Target, a transposase IS200-like domain-containing protein from a marine sediment metagenome: MPRQKRKLGISKIYHIIARGNERKDIFLDDEDKNKFIQIITNKKKKNEYTLYAYCLMNNHLHLLLKEEEDNISRVMRRINTAYAYYFNKKYNRIGHVFQNRFRSEPVENDRYLISLVRYIHNNPVKAAT

Starting design, a 71-residue minibinder: MSEKVRILILSLLISDDPKEVKKNADEKLGKFTKEEKEKAKEVIKKLEKEGYISKKKAKKMLKVVESLKEQ

The site spans target strands carrying Ile13, Tyr52, Tyr54 and Leu64 and a helical stretch carrying Asp110, Leu113, Leu116 and Val117. The binder's first helix touches both regions, its second lies against the strands, and its third reaches Val117. All structures and outcomes here are computed predictions, unconfirmed by experiment.

Each mutant edits the baseline, the best binder so far, and its edits carry forward only where stated. Both chains have a Tyr52.

## Mutant 1

Q: Leu47, in the binder's third helix, touches target Val117. What does Leu47 to Phe do?

A: Predicted affinity rises, and this becomes the baseline. Phe47 reaches target Leu113 and Ile114 as well as Val117, so the larger ring probably covers this hydrophobic patch more fully.

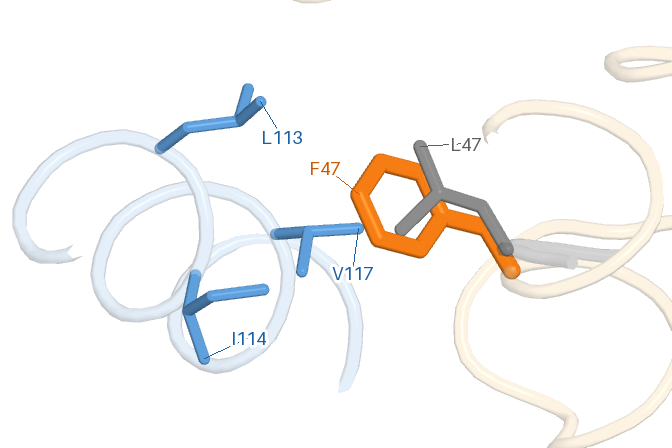
Leu47 to Phe, with the old side chain gray, the new one orange, and target Leu113, Ile114 and Val117 blue. Here and below, any dashes link polar atoms that lie close in one sampled model; only those that persist from model to model count as bonds in the text.

## Mutant 2

Q: Second-helix Leu29 rests against target Tyr52, and loop residue Ile53 grazes target Val117. What follows from Leu29 to Glu with Ile53 to Val?

A: The pair is predicted to destabilize the complex severely. No reliable bound arrangement emerges. Replacing a hydrophobic contact with a charge is a plausible cause, though the edits are not separated.

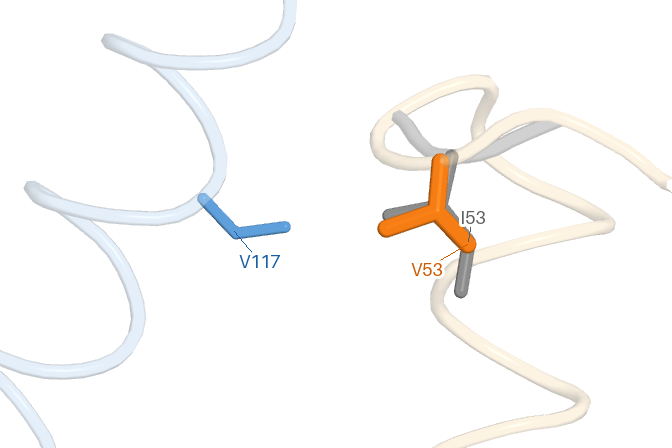
Ile53 to Val, with target Val117.

## Mutant 3

Q: Binder loop residue Asp16 only brushes target Tyr54 and Thr129. How does Asp16 to Asn fare?

A: Predicted affinity holds about level. Asn16 meets target Cys55, apparently to little effect.

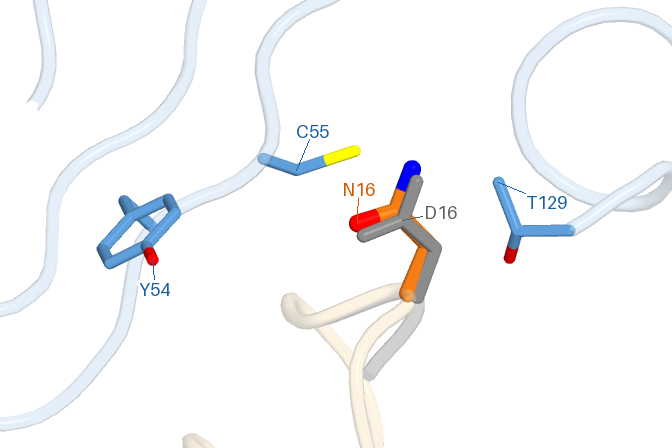
Asp16 to Asn near target Tyr54, Cys55 and Thr129.

## Mutant 4

Q: First-helix Ser11 skims target Tyr52, Ala53 and Leu64, while second-helix Glu20 contacts target Tyr54. What about Ser11 to Glu with Glu20 to Asp?

A: Predicted affinity falls sharply, and the binder cannot be placed with confidence. Glu11 may force a charge into cramped, nonpolar surroundings, or the shorter Asp20 may fall short of Tyr54.

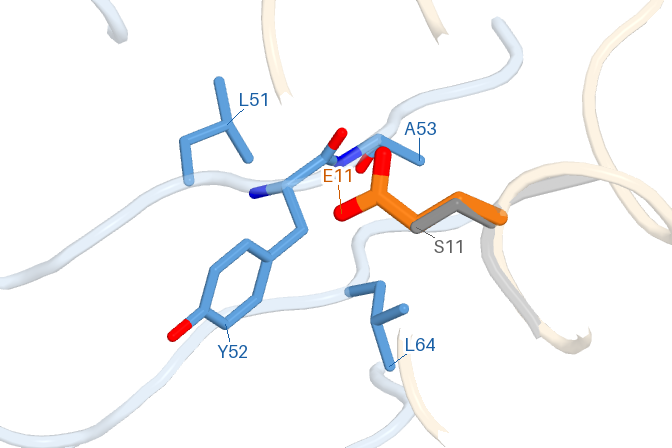
Ser11 to Glu beside target Tyr52, Ala53 and Leu64.

## Mutant 5

Q: First-helix Leu10 contacts target Val107, Tyr112 and Leu113. The binder's loop residue Tyr52 touches target Val117 and His121 and hydrogen-bonds to Arg118. What do Leu10 to Phe and Tyr52 to Arg do?

A: They are predicted to impair binding greatly, leaving the pose uncertain. Phe10 could be too bulky, and Arg52 could repel target Arg118.

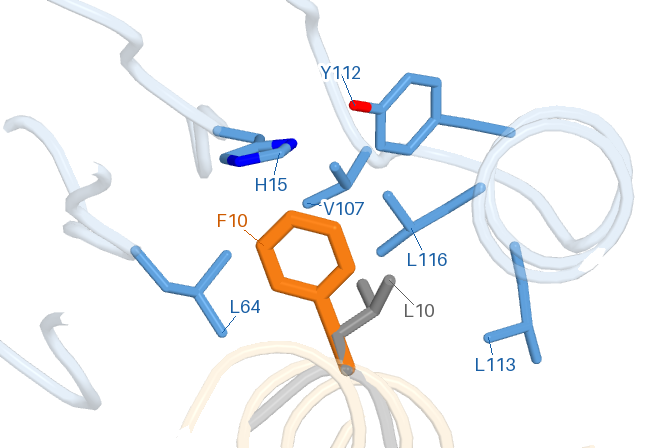
Leu10 to Phe among target Leu64, Val107, Tyr112 and Leu113.

## Mutant 6

Q: First-helix Ile7 lies against target Ile13 and Tyr52, and binder Ile53 grazes target Val117. How do Ile7 to Arg and Ile53 to Phe fare?

A: Predicted affinity decreases steeply. There is no dependable structure to explain why, but charged arginine seems a poor substitute in a hydrophobic contact. Phe53 may also contribute.

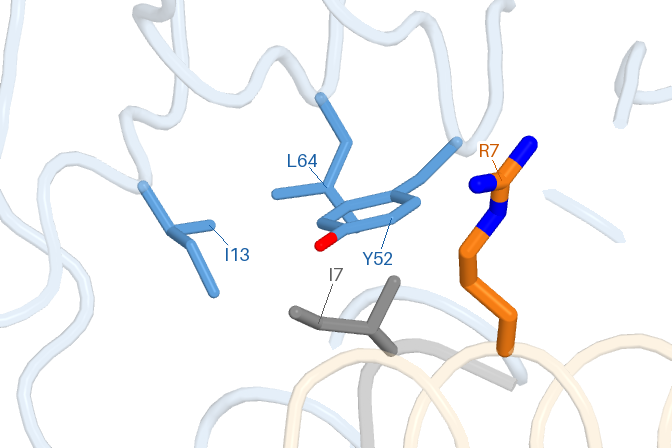
Ile7 to Arg near target Ile13, Tyr52 and Leu64.

## Mutant 7

Q: Binder Leu10 meets target Val107, Tyr112 and Leu113, and binder Glu20 meets target Tyr54. What comes of Leu10 to Ala with Glu20 to Gln?

A: The pair is predicted to improve binding and joins the baseline. Ala10 touches target Leu64, while Gln20 adds target Ala53 and a hydrogen bond to the Tyr54 backbone. Binder Arg6 gains contact with target Glu108 and Leu113. The small alanine may let the helix settle differently, and glutamine can donate a hydrogen bond where glutamate cannot, but neither edit can be credited alone.

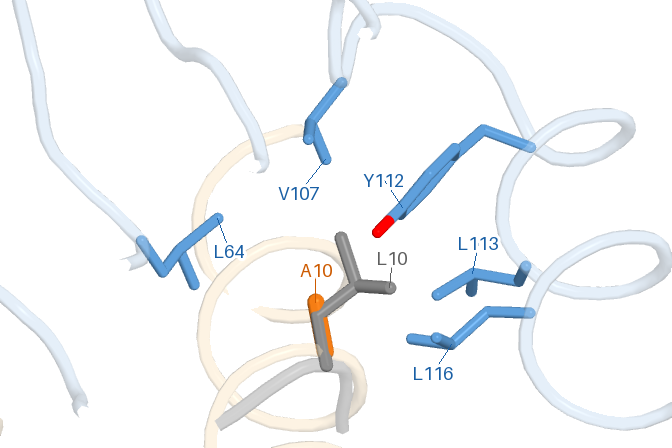
Leu10 to Ala among target Leu64, Val107, Tyr112 and Leu113.

## Mutant 8

Q: First-helix Arg6 forms a salt bridge with target Asp110 and hydrogen-bonds to the backbone of Glu108 and Asn109. Binder Ala10 touches target Leu64. What if Arg6 to Ala accompanies Ala10 to Arg?

A: The swap is predicted to diminish binding drastically, and no trustworthy pose remains. Alanine cannot supply those polar bonds, and Arg10 probably crowds a hydrophobic spot.

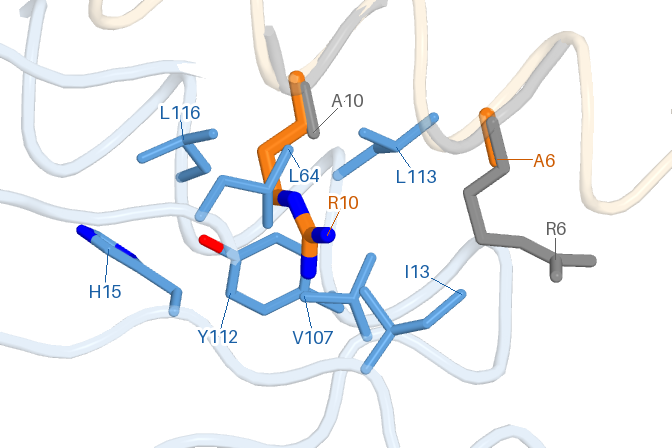
Arg6 to Ala and Ala10 to Arg, with target Leu64, Val107 and Leu113.

## Mutant 9

Q: The binder's terminal Met1 touches target Asp110 and Leu113, and its Gln20 bonds to the target Tyr54 backbone. What do Met1 to Arg and Gln20 to Val do?

A: Predicted affinity falls a long way. Arg1 finds no lasting partner, and Val20 still touches Tyr54 but loses the hydrogen bond and the contact with target Ala53. Either edit could be responsible.

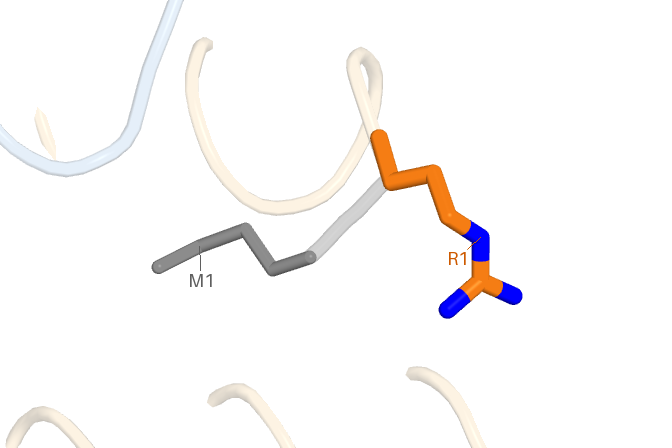
Met1 to Arg on the binder.

## Mutant 10

Q: In the first helix, Ile7 contacts target Ile13 and Tyr52, and Leu13 contacts target Leu116, Val117 and Ile120. What about Ile7 to Tyr with Leu13 to Ile?

A: This mutant is predicted to impair binding. Binder Ile13 keeps its predecessor's partners and adds a backbone hydrogen bond to target His121, but Tyr7 loses target Tyr52, suggesting that the ring fits less well.

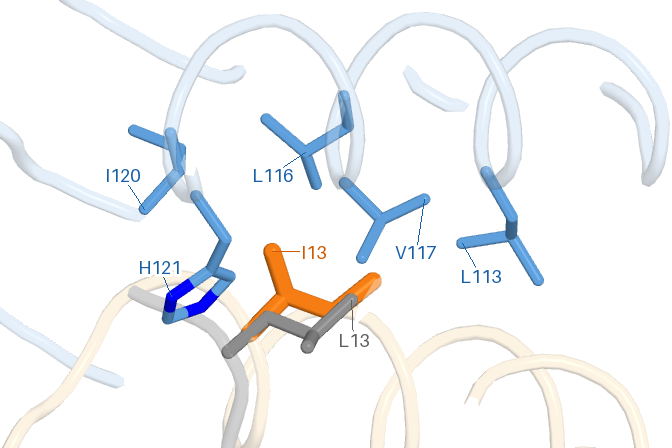
Leu13 to Ile facing target Leu116, Val117, Ile120 and His121.

## Mutant 11

Q: Binder Asp16 brushes target Cys55, while second-helix Asn24 touches target Tyr52 and hydrogen-bonds to its backbone. How do Asp16 to Asn and Asn24 to Leu fare?

A: Predicted affinity hardly moves. Leu24 lies against target Tyr52 and Tyr54, and the added hydrophobic contact may just offset the lost hydrogen bond.

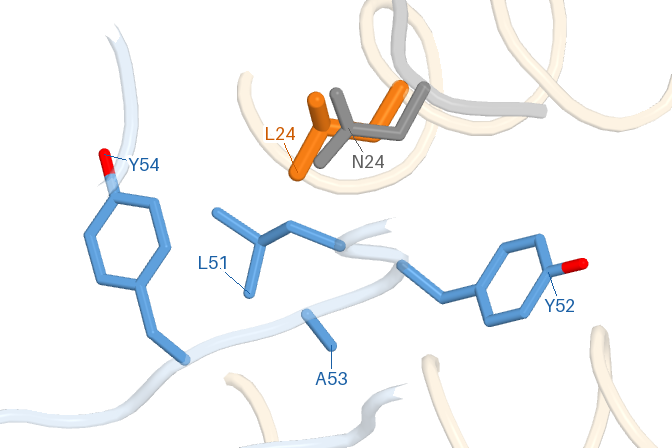
Asn24 to Leu beside target Leu51, Tyr52 and Tyr54.

## Mutant 12

Q: First-helix Ile9 touches target Leu113, and binder Asp16 skims target Cys55. What follows from Ile9 to Leu with Asp16 to Asn?

A: Binding is predicted to stay much the same. Both positions keep their partners, so either hydrophobic isomer seems to serve against Leu113.

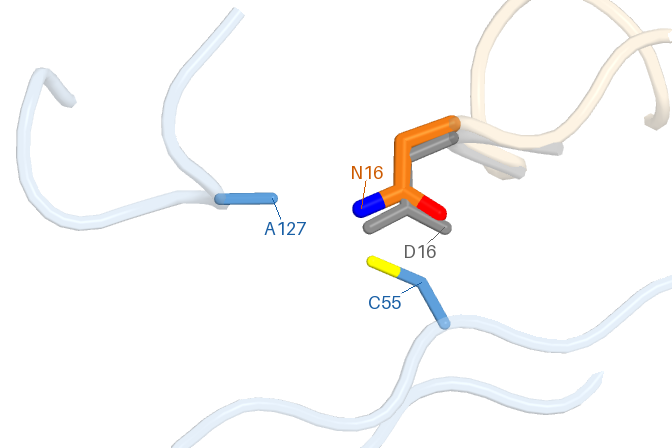
Asp16 to Asn near target Cys55 and Ala127.

## Mutant 13

Q: Second-helix Lys28 contacts target Thr50 and Tyr52 and hydrogen-bonds to the Leu51 backbone. What does Lys28 to Asn do?

A: It leaves predicted affinity essentially unchanged. Asn28 makes the same contacts, which suggests that the positive charge is dispensable.

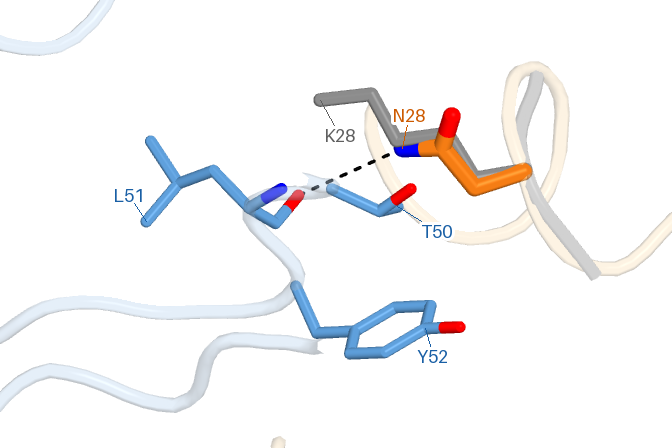
Lys28 to Asn beside target Thr50, Leu51 and Tyr52.

## Mutant 14

Q: Binder Arg6 lies along target Val107, Glu108, Asn109 and Leu113, bonding to the loop backbone and pairing with Asp110. How does Arg6 to Tyr fare?

A: This single edit is predicted to destabilize the complex severely, and the binder's placement becomes unreliable. Tyrosine presumably cannot replace arginine's combination of charge and hydrogen-bond donors.

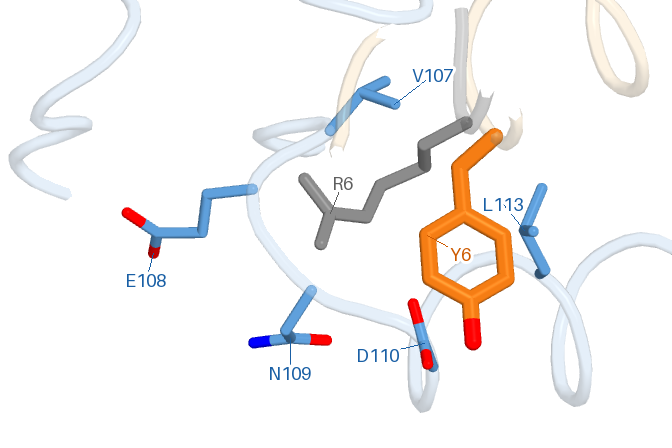
Arg6 to Tyr with target Glu108, Asn109 and Asp110.

## Mutant 15

Q: Binder Asp16 has only glancing contact with target Cys55. What does Asp16 to Asn do alone on the present baseline?

A: Predicted affinity stays about where it was. Asn16 touches target Thr129, but charge seems to matter little at this fringe position.

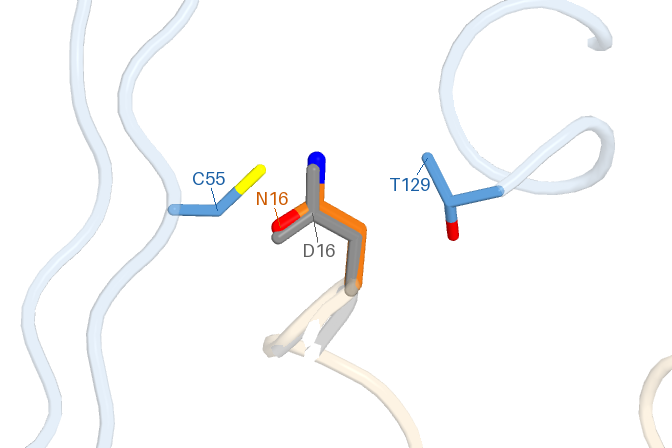
Asp16 to Asn near target Cys55 and Thr129.

## Mutant 16

Q: Binder Asn24 and Lys28 both touch target Tyr52, and they bond to the target backbone at Tyr52 and Leu51, respectively. What comes of Asn24 to Leu with Lys28 to Asn?

A: Together they are predicted to stabilize the complex, and both enter the baseline. Leu24 spans target Leu51, Tyr52 and Tyr54, while Asn28 retains the Leu51 bond. Neither edit helps in its earlier mutant, so the shorter Asn28 may let the leucine sit better.

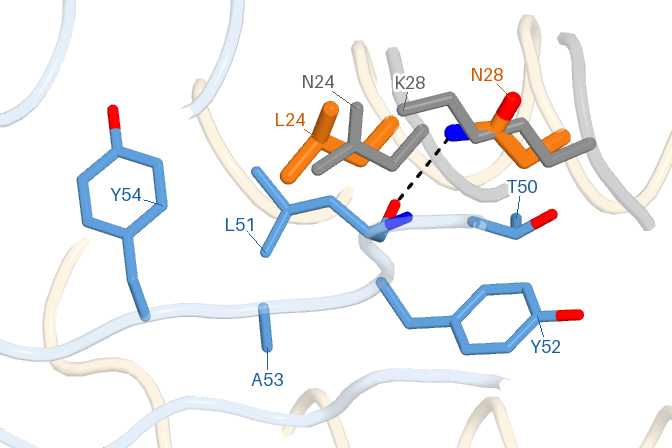
Asn24 to Leu and Lys28 to Asn along target Thr50 through Tyr54.

## Mutant 17

Q: Binder Leu29 rests against target Tyr52, and loop residue Gly51 grazes target His121. What about Leu29 to Gln with Gly51 to Ser?

A: Little changes in predicted affinity. Both contacts persist, so position 29 apparently accepts a neutral polar side chain.

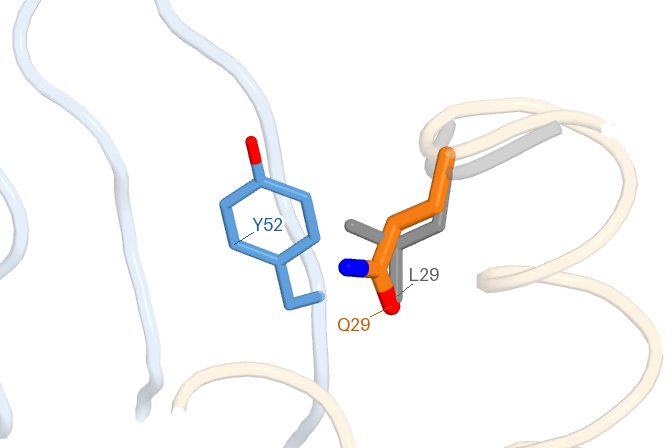
Leu29 to Gln beside target Tyr52.

## Mutant 18

Q: Binder Ile7 contacts target Ile13 and Tyr52, and binder Gly51 brushes target His121. What do Ile7 to His and Gly51 to Gln do?

A: Predicted affinity decreases sharply. His7 loses target Tyr52, binder Leu24 loses target Tyr54, and Gln51 remains peripheral. The resemblance to Tyr7 points toward position 7, without isolating it.

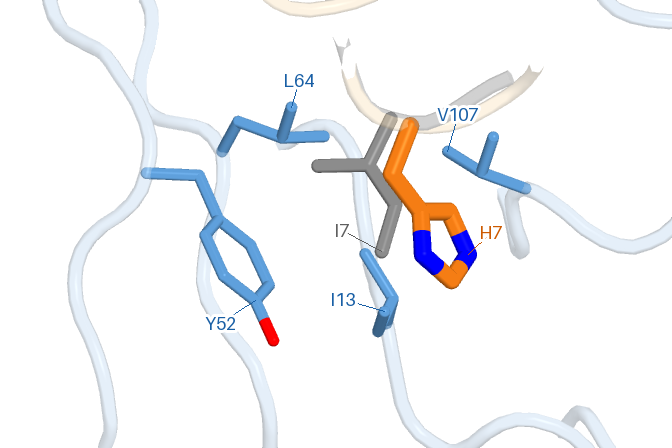
Ile7 to His among target Ile13, Tyr52, Leu64 and Val107.

## Mutant 19

Q: First-helix Ile14 sits against target His15, Leu64 and Leu116, while binder Tyr52 engages target Val117, Arg118 and His121. How do Ile14 to Glu and Tyr52 to Trp fare?

A: They are predicted to diminish binding greatly, with no convincing pose to inspect. Burying a charge among leucines is probably costly, although tryptophan's bulk may also interfere.

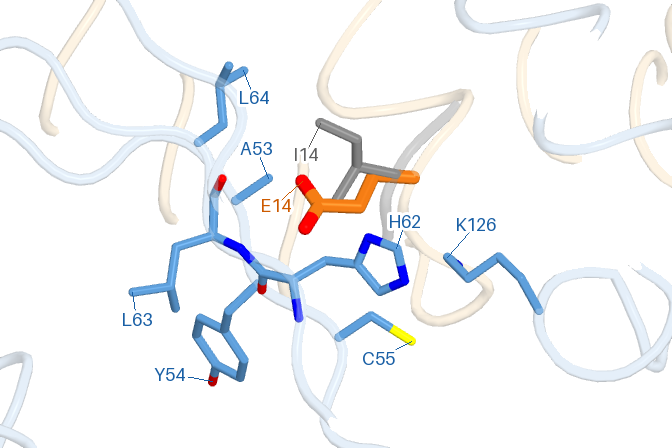
Ile14 to Glu near target Tyr54, His62 and Leu64.

## What the target wants

The best design is mutant 16, whose predicted affinity is far above that of the start. It carries Leu10 to Ala, Glu20 to Gln, Asn24 to Leu, Lys28 to Asn and Leu47 to Phe.

Final sequence: MSEKVRILIASLLISDDPKQVKKLADENLGKFTKEEKEKAKEVIKKFEKEGYISKKKAKKMLKVVESLKEQ

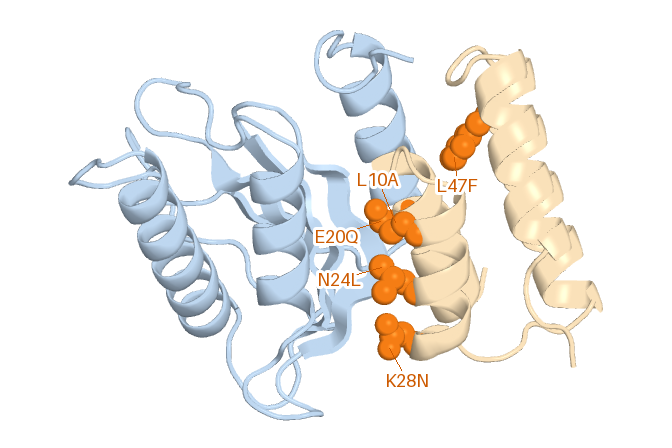
The final complex, with the target pale blue, the binder pale orange and the changed side chains as orange spheres.

In the binder's first helix, the predictions favor an aliphatic face of Ile7, a small Ala10, Leu13 and Ile14, covering target Ile13, Leu64 and Leu116. Beside it they favor Arg6, which pairs with target Asp110 and has the clearest support of any original residue. Along the target strand from Thr50 to Tyr54, they prefer neutral amides at binder positions 20 and 28 to bond with the backbone, with Leu24 between them against the tyrosines. Near target Val117, they favor Phe47 and retain the binder's Tyr52.

Conservative edits at binder positions 9 and 16 appear tolerated, as do Gln29 and Ser51. The predictions argue against replacing Arg6, placing charges at 7, 10, 11, 14 or 29, or putting rings at 7 or 10. Apart from the one about Arg6, these warnings rest on paired edits and are less certain.